Side-chain edits in a minibinder against a Macrococcus AHH domain-containing protein

The target is an AHH domain-containing protein from Macrococcus, possibly a single domain of it: MRFDYGALLHSYVGDPPEWMVRPHAHHIIYKRGLGLEQRRLSKRGQEILRHYGIDPIKGPENLVWAPNIKGLHTAENLRKIVDELDAAHKNGTTKKDITKILKKYGEIAGNWS

The starting design, a 67-residue minibinder, is the initial reference: MTDLEETEKLVKLMEEHPDKISKKEIIKILDKVGFIDEPNIKLDLEDHSFEELLEVAEAYKEELENQ

Predicted complex (target, then binder):
Amino acid sequence: MRFDYGALLHSYVGDPPEWMVRPHAHHIIYKRGLGLEQRRLSKRGQEILRHYGIDPIKGPENLVWAPNIKGLHTAENLRKIVDELDAAHKNGTTKKDITKILKKYGEIAGNWS
Amino acid sequence: MTDLEETEKLVKLMEEHPDKISKKEIIKILDKVGFIDEPNIKLDLEDHSFEELLEVAEAYKEELENQ
């Protein structure tokens, strides 16, 4: 049986926006990634999130309602997020700042078209 | 057959007999072995080339080997 990330996200934030096409719970830093490059990037991103006490799989900071349409999972999109997280981490940052970066990219995913 | 064994069989089939499996069948097997655990993943895989799907299957095989 697969875990229901939609139910989990609903418990955190309630219903998705009514305008959103086929909403689903999306991991901002991907849970798995599509292929070797995305998998390596996801592992690095998740490692950074865990360092700041964010659960990359079930934590509310890494989950967002997003439309179930093509193009959400790309190496290019993931690299932008991971590069920004890595830069912040290397410069000495906080959980609050990491969460702000996630929120920025979560809003981009939530408005994906 | 375990998920690892089935994934290994998929990779071997794709490498050795690419003409004997369709992209639709590859995605169905990836779903069966647990790779597709979010609804959007299936949608994005539908636009992958055969070579990109092979890369996905190879990466998943490696993940299962390390569990």
């Amino acid at each position: 049986m697969r875990f229901d990330y939609g139910a989990l996200l609903h418990s955190y934030v309630g219903d998705p926006p009514e305008w959103m096409v086929r909403p689903h719970a999306h991991h901002i830093i991907y849970k798995r990634g599509l292929g070797l490059e995305q998998r390596r990037l996801s592992k690095r991103g998740q490692e950074i999130l865990r360092h700041y006490g964010i659960d990359p799989i079930k934590g509310p900071e890494n989950l967002v309602w997003a439309p179930n349409i093509k193009g959400l999972h790309t190496a290019e999109n993931l690299r932008k997020i991971v590069d920004e997280l890595d830069a912040a981490h290397k410069n000495g940052t906080t959980k609050k700042d990491i969460t702000k970066i996630l929120k920025k990219y979560g809003e981009i995913a939530g408005n994906w078209s | 057959m375990t998920d690892l064994e089935e994934t290994e069989k998929l990779v071997k089939l794709m490498e050795e007999h690419p003409d004997k499996i369709s992209k639709k069948e590859i995605i169905k097997i990836l779903d069966k072995v647990g790779f597709i655990d979010e609804p959007n993943i299936k949608l994005d895989l539908e636009d992958h080339s055969f070579e990109e799907l092979l890369e996905v299957a190879e990466a998943y095989k490696e993940e299962l080997e390390n569990q």

All structures and effects on binding described here are computed, and however reasonable they look, none has been measured.

Mutant 1 carries E63R, which is predicted to be damaging. In the reference, E63 on binder helix 4 lies against target R32 and forms a salt bridge with it. Arginine reverses the charge, and the mutant cannot be placed reliably on the target. The likely cause is that an attraction to R32 becomes a repulsion. E63 is retained.

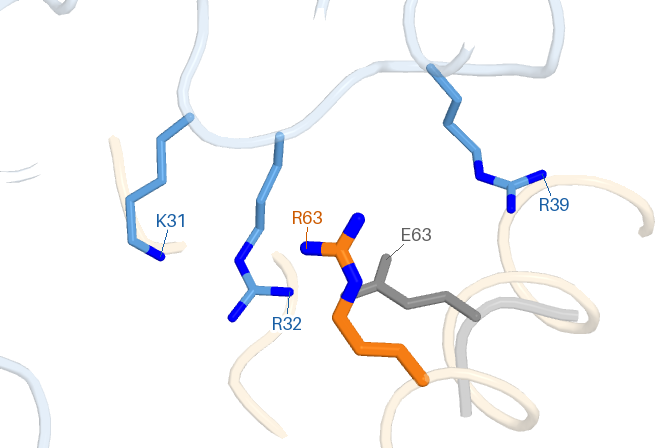
E63R near target K31, R32 and R39, with the old side chain in gray, the new one in orange and target residues in blue. Here and below, any dashes link polar atoms that lie close in one sampled model; the discussion ignores those that don't recur across predictions.

Mutant 2, F35W/D47Q, is also predicted to be damaging. Binder loop residue F35 rests against target R32 and L34, and its backbone hydrogen-bonds to R32, while D47 on binder helix 3 forms a salt bridge with target K70. The mutant has no dependable binding geometry. Tryptophan may be too bulky, and glutamine gives up the charge that complements K70, but the two effects cannot be separated. Neither edit is kept.

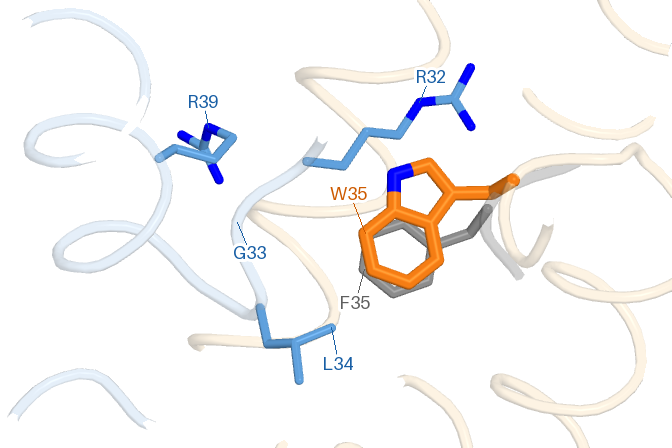
F35W beside target R32, G33, L34 and R39.

In mutant 3, F35M/N40D is predicted to be tolerated, with no clear gain. Methionine preserves the contacts of F35. N40, on binder helix 3, sits against target H24, L72 and H73 and hydrogen-bonds to N68, H73 and the I69 backbone. Aspartate instead bonds to target H24 and H26, and to N68 through its own backbone. Binder I41 gains contact with H73 as binder D44 loses a hydrogen bond to it. These exchanges appear to balance, and the reference stands.

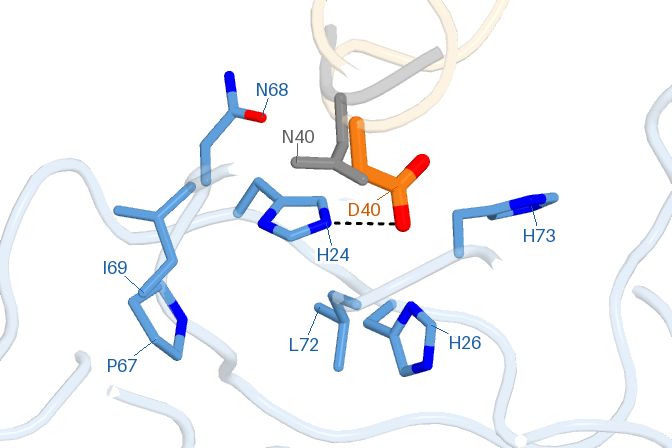
N40D among target H24, H26, N68, I69, L72 and H73.

Mutant 4 combines I36W/V56Y, a pair predicted to be tolerated without improving the design. Binder loop position 36 bonds to target R2 through its backbone, which tryptophan does equally well. On helix 4, tyrosine keeps the contact of V56 with target L34 and also reaches G35. Nearby polar contacts shift: binder E38 moves from target H27 to H24, and binder D37 loses its salt bridge with target R32. The larger rings seem to fit, but they are not adopted.

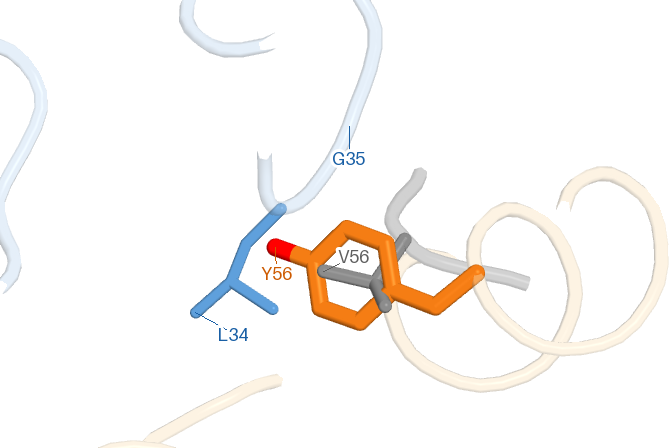
V56Y next to target L34 and G35.

For mutant 5, F35V/N40S, the prediction is strongly advantageous. Valine only grazes target R32 and L34, which F35 contacts fully. Serine gives up the bonds of N40 to target H73 and I69, but hydrogen-bonds to H24 and, through its backbone, to N68. Meanwhile, binder E38 trades a hydrogen bond to target H27 for bonds to H24 and H26. A smaller residue at position 40 may let this glutamate settle among the histidines, although neither edit is tested alone. This mutant becomes the reference.

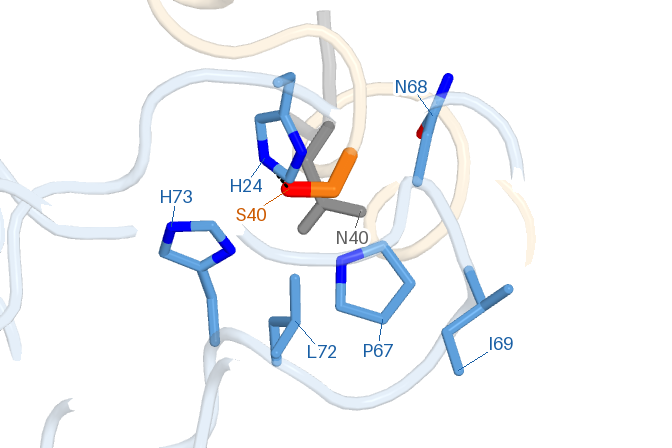
N40S with target H24, N68, I69, L72 and H73.

Mutant 6 introduces V56I/E63Q and is predicted to be damaging. Isoleucine touches target L34 just as valine does. In the current reference, binder E63 forms salt bridges with both R32 and R39 of the target; glutamine stays against these arginines but cannot pair with their charge. Together with E63R, this suggests that position 63 needs an acid, though a cost from V56I is not excluded. Both edits are dropped.

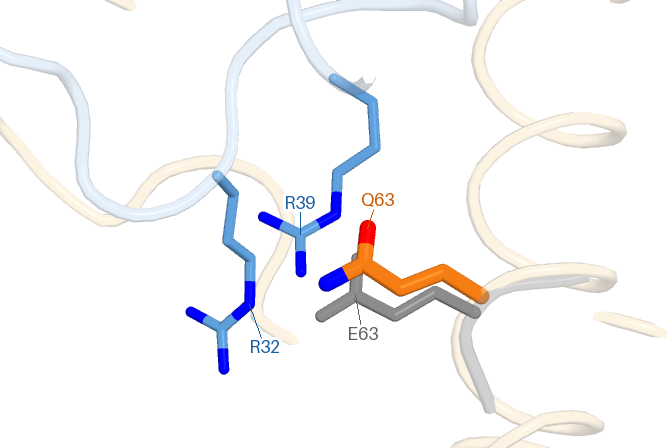
E63Q alongside target R32 and R39.

T2S, the sole edit in mutant 7, is predicted to be tolerated and leaves the design about where it was. Position 2 lies in a loop at the binder's N terminus, and neither threonine nor serine makes lasting contact with the target, so little effect is expected. The reference is unchanged.

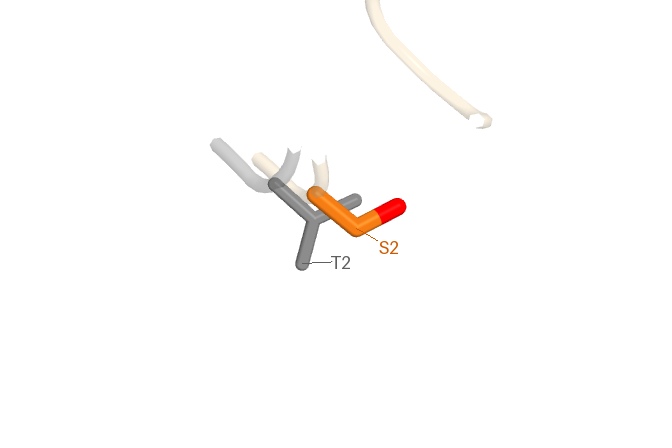
T2S, with no target residue near enough to be drawn.

Mutant 8, E38I/E63R, is predicted to be severely damaging. In the reference, binder loop residue E38 nestles against target H24, H26 and H73, hydrogen-bonding to each and to the backbone of H27. The isoleucine side chain can make none of these bonds, and E63R again places a positive charge by the target arginines. No reliable complex emerges. Since E63R is unfavorable by itself in mutant 1, the share due to E38I is uncertain. The pair is discarded.

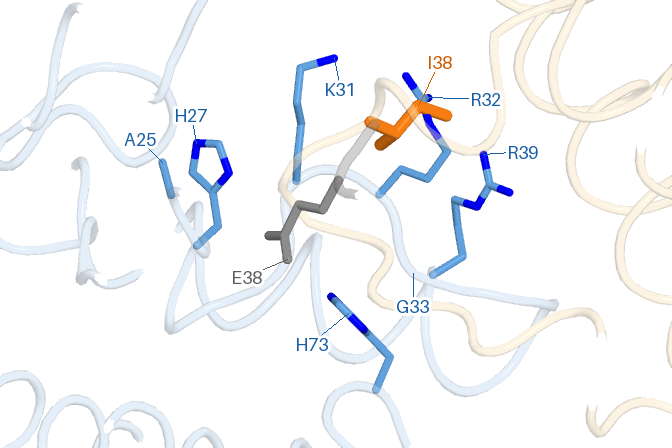
E38I, superimposed on the earlier design's pose, with target H27, K31, R32 and H73 among the residues shown.

Severe damage is likewise predicted for mutant 9, E38M/I41S. Methionine approximates the length of glutamate but lacks the carboxylate that engages the target histidines. I41, on binder helix 3, provides a nonpolar surface against target L34 and H73, most of which serine would remove. The mutant's position on the target is uncertain, so these losses are inferred from the reference, which remains in place.

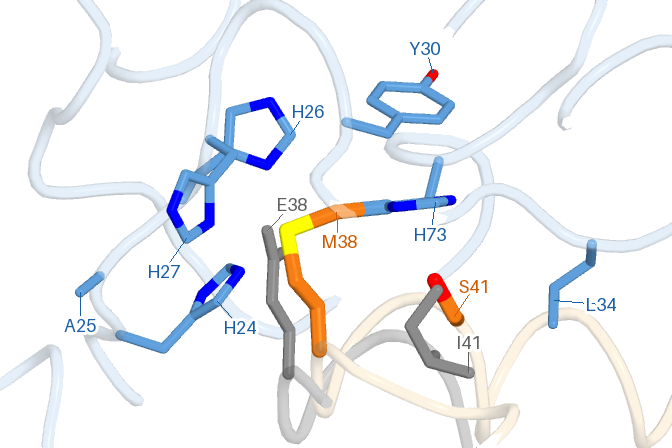
E38M/I41S near target H24, H26, H27, L34 and H73.

Mutant 10 pairs I41P/E62L and is predicted to be highly damaging, with no well-defined bound arrangement. Proline replaces the isoleucine that meets target L34 and H73, and its constrained backbone could distort helix 3. Binder E62, on helix 4, only brushes target L36 in the reference. The proline is therefore the more plausible cause, but it is not isolated. Neither edit goes forward.

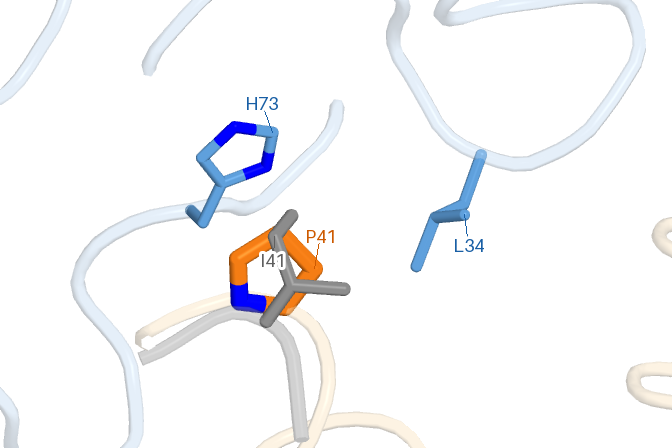
I41P beside target L34 and H73.

The edits of mutant 11, V35I/E38L, are together predicted to be very damaging. Isoleucine adds a little bulk where binder V35 makes only glancing contact with target R32 and L34. Leucine puts another nonpolar side chain in place of the glutamate bonded to target H24, H26 and H73. Again the binder finds no trustworthy placement, a result shared with the earlier mutants lacking E38, and the reference is kept.

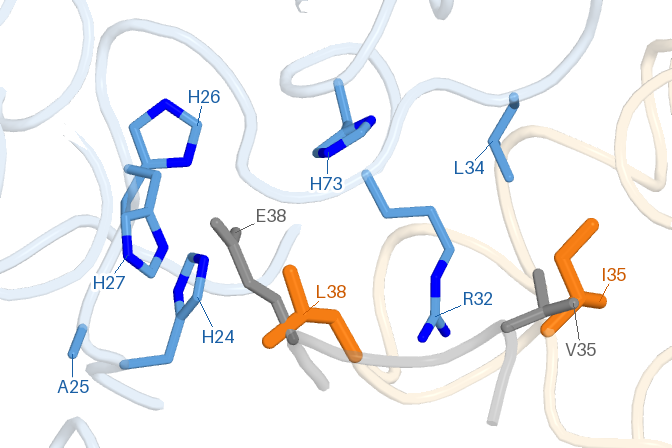
V35I/E38L with target H24, H26, H27, R32, L34 and H73.

Mutant 12 carries E38M alone, and the predicted effect is severely damaging. This edit suffices to leave the complex unresolved, without the accompanying I41S of mutant 9. Isoleucine, leucine and methionine differ in shape, yet all lack a charged, hydrogen-bonding tip. The target's histidine cluster thus appears to need the polar interactions of the carboxylate more than a side chain that merely fills the space. E38 stays.

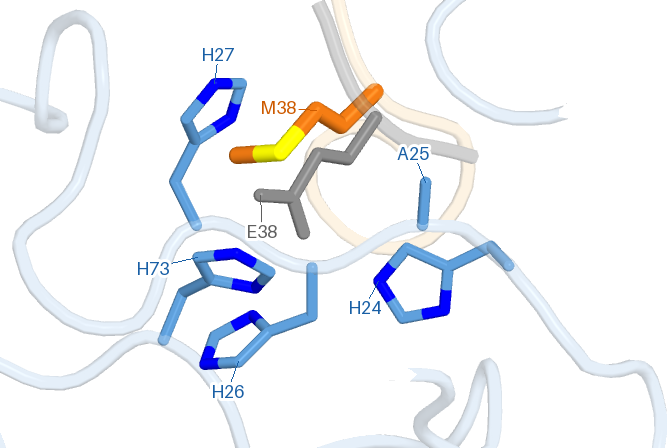
E38M facing target H24, A25, H26, H27 and H73.

In mutant 13, Y60K is predicted to be damaging. The ring of Y60, on binder helix 4, lies against target R32, a favorable setting for an aromatic group. Lysine removes the ring and brings a positive charge close to that arginine. Binder D37 gains a hydrogen bond to the R32 backbone, but this apparently does not compensate, and tyrosine is retained.

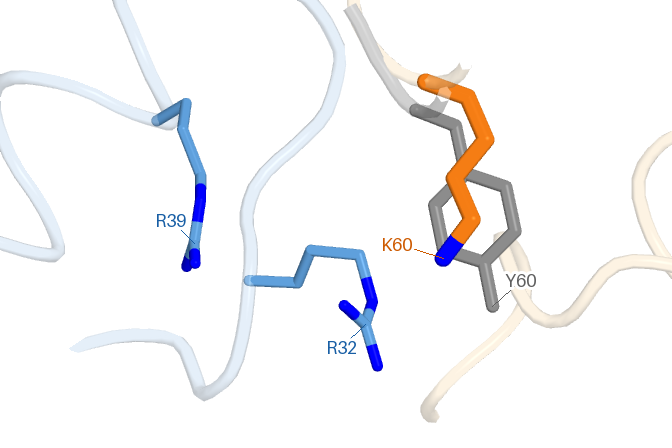
Y60K near target R32 and R39.

Mutant 14 makes the single edit A59L, predicted to be strongly advantageous. On binder helix 4, A59 touches target G35 and L36; leucine keeps these contacts and extends to R39, probably filling space that alanine leaves open. Elsewhere, the backbone of binder V35 bonds to target R32, binder S40 settles against H24, and binder H48 meets L34. Binder D37, E38 and E63 lose close contact with target K31, H73 and R39, respectively, but the balance is favorable. A59L joins F35V/N40S in the new reference.

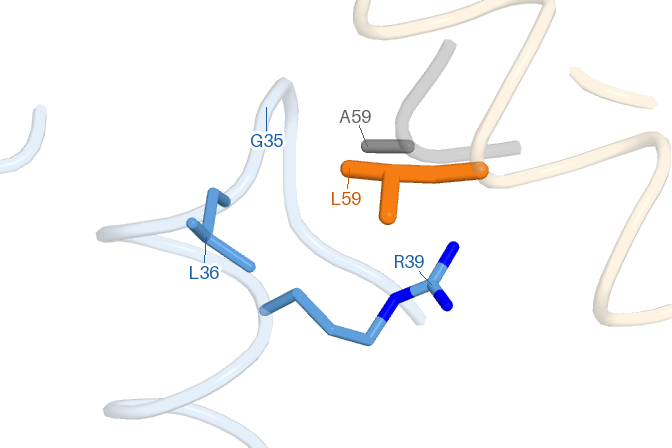
A59L with target G35, L36 and R39.

Mutant 15, D37S/D44S, is predicted to be highly damaging. Binder loop residue D37 forms salt bridges with target K31 and R32, whereas serine only skims them. D44, on binder helix 3, hydrogen-bonds to target H73 and to the backbone of G71, L72 and H73; serine keeps just the bond to the H73 backbone. Binder E38 also loses its hydrogen bond to H73. A short, neutral hydroxyl seems a poor substitute for these carboxylates, though their separate contributions are unknown. Both aspartates are kept.

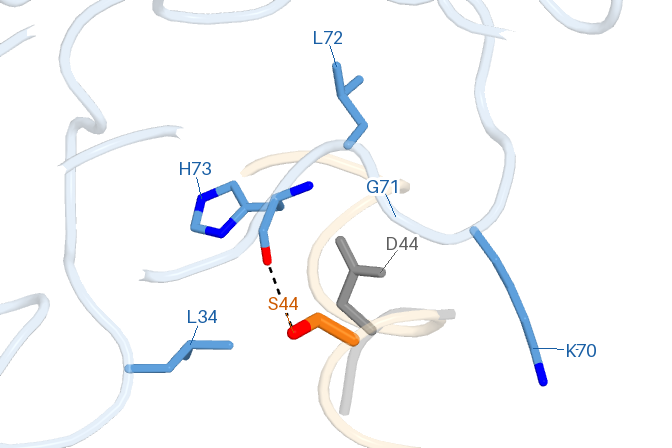
D44S near target L34, K70, G71, L72 and H73.

For mutant 16, V35F/H48M is predicted to be advantageous. Restoring phenylalanine at binder position 35 preserves the backbone bond to target R32 and adds side-chain contact with R32 and L34. Methionine at binder loop position 48 meets L34 as histidine does, with a more hydrophobic surface. Binder I41 and L45 lose contact with L34, while binder P39 gains contact with target N68. Better coverage of L34 may explain the gain, which cannot be assigned to either edit. Both are adopted.

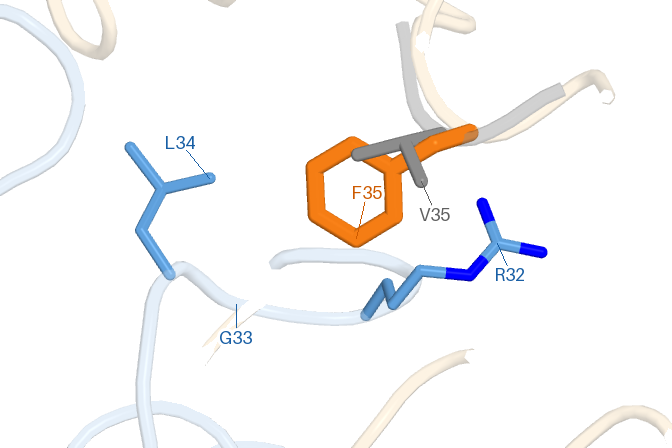
V35F beside target R32, G33 and L34.

Mutant 16 is the best design overall, with a confidently modelled interface and predicted binding far better than that of the starting design. It differs from the start by N40S/H48M/A59L, so the valine introduced in mutant 5 is not needed for the improvement.

Its sequence is: MTDLEETEKLVKLMEEHPDKISKKEIIKILDKVGFIDEPSIKLDLEDMSFEELLEVAELYKEELENQ

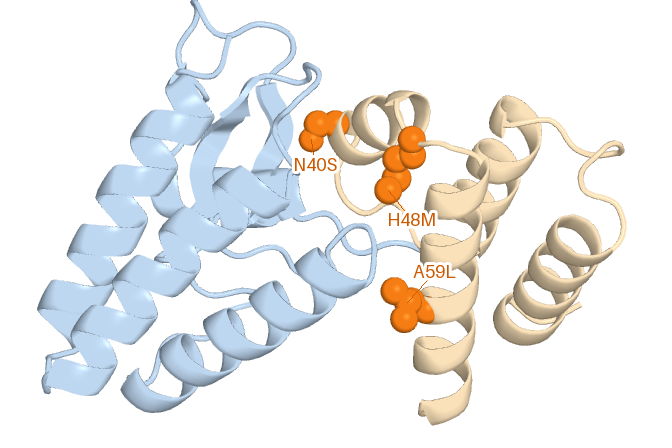
The final complex, with the target in pale blue, the binder in pale orange and side chains that differ from the start as orange spheres.

Against this target, the predictions favor a glutamate at binder position 38, bonded to target H24, H26 and H73, with a small serine nearby at position 40. They also favor acids opposite the target's basic residues and its G71 to H73 loop: binder D37 faces K31 and R32, E63 faces R32, and D44 bonds to the loop. Binder D31, D47 and E62 pair with target R2, K70 and R39 in the final model, though none is tested alone. Hydrophobic and aromatic side chains complete the interface, with binder L59 against target G35, L36 and R39, binder F35, M48 and V56 around L34, binder I41 against H73, and binder Y60 against R32. The predictions disfavor nonpolar residues at position 38 and positive charges at positions 60 and 63. On the weaker evidence of paired edits, they also argue against neutralizing the interface acids, placing tryptophan at position 35 or putting proline at position 41.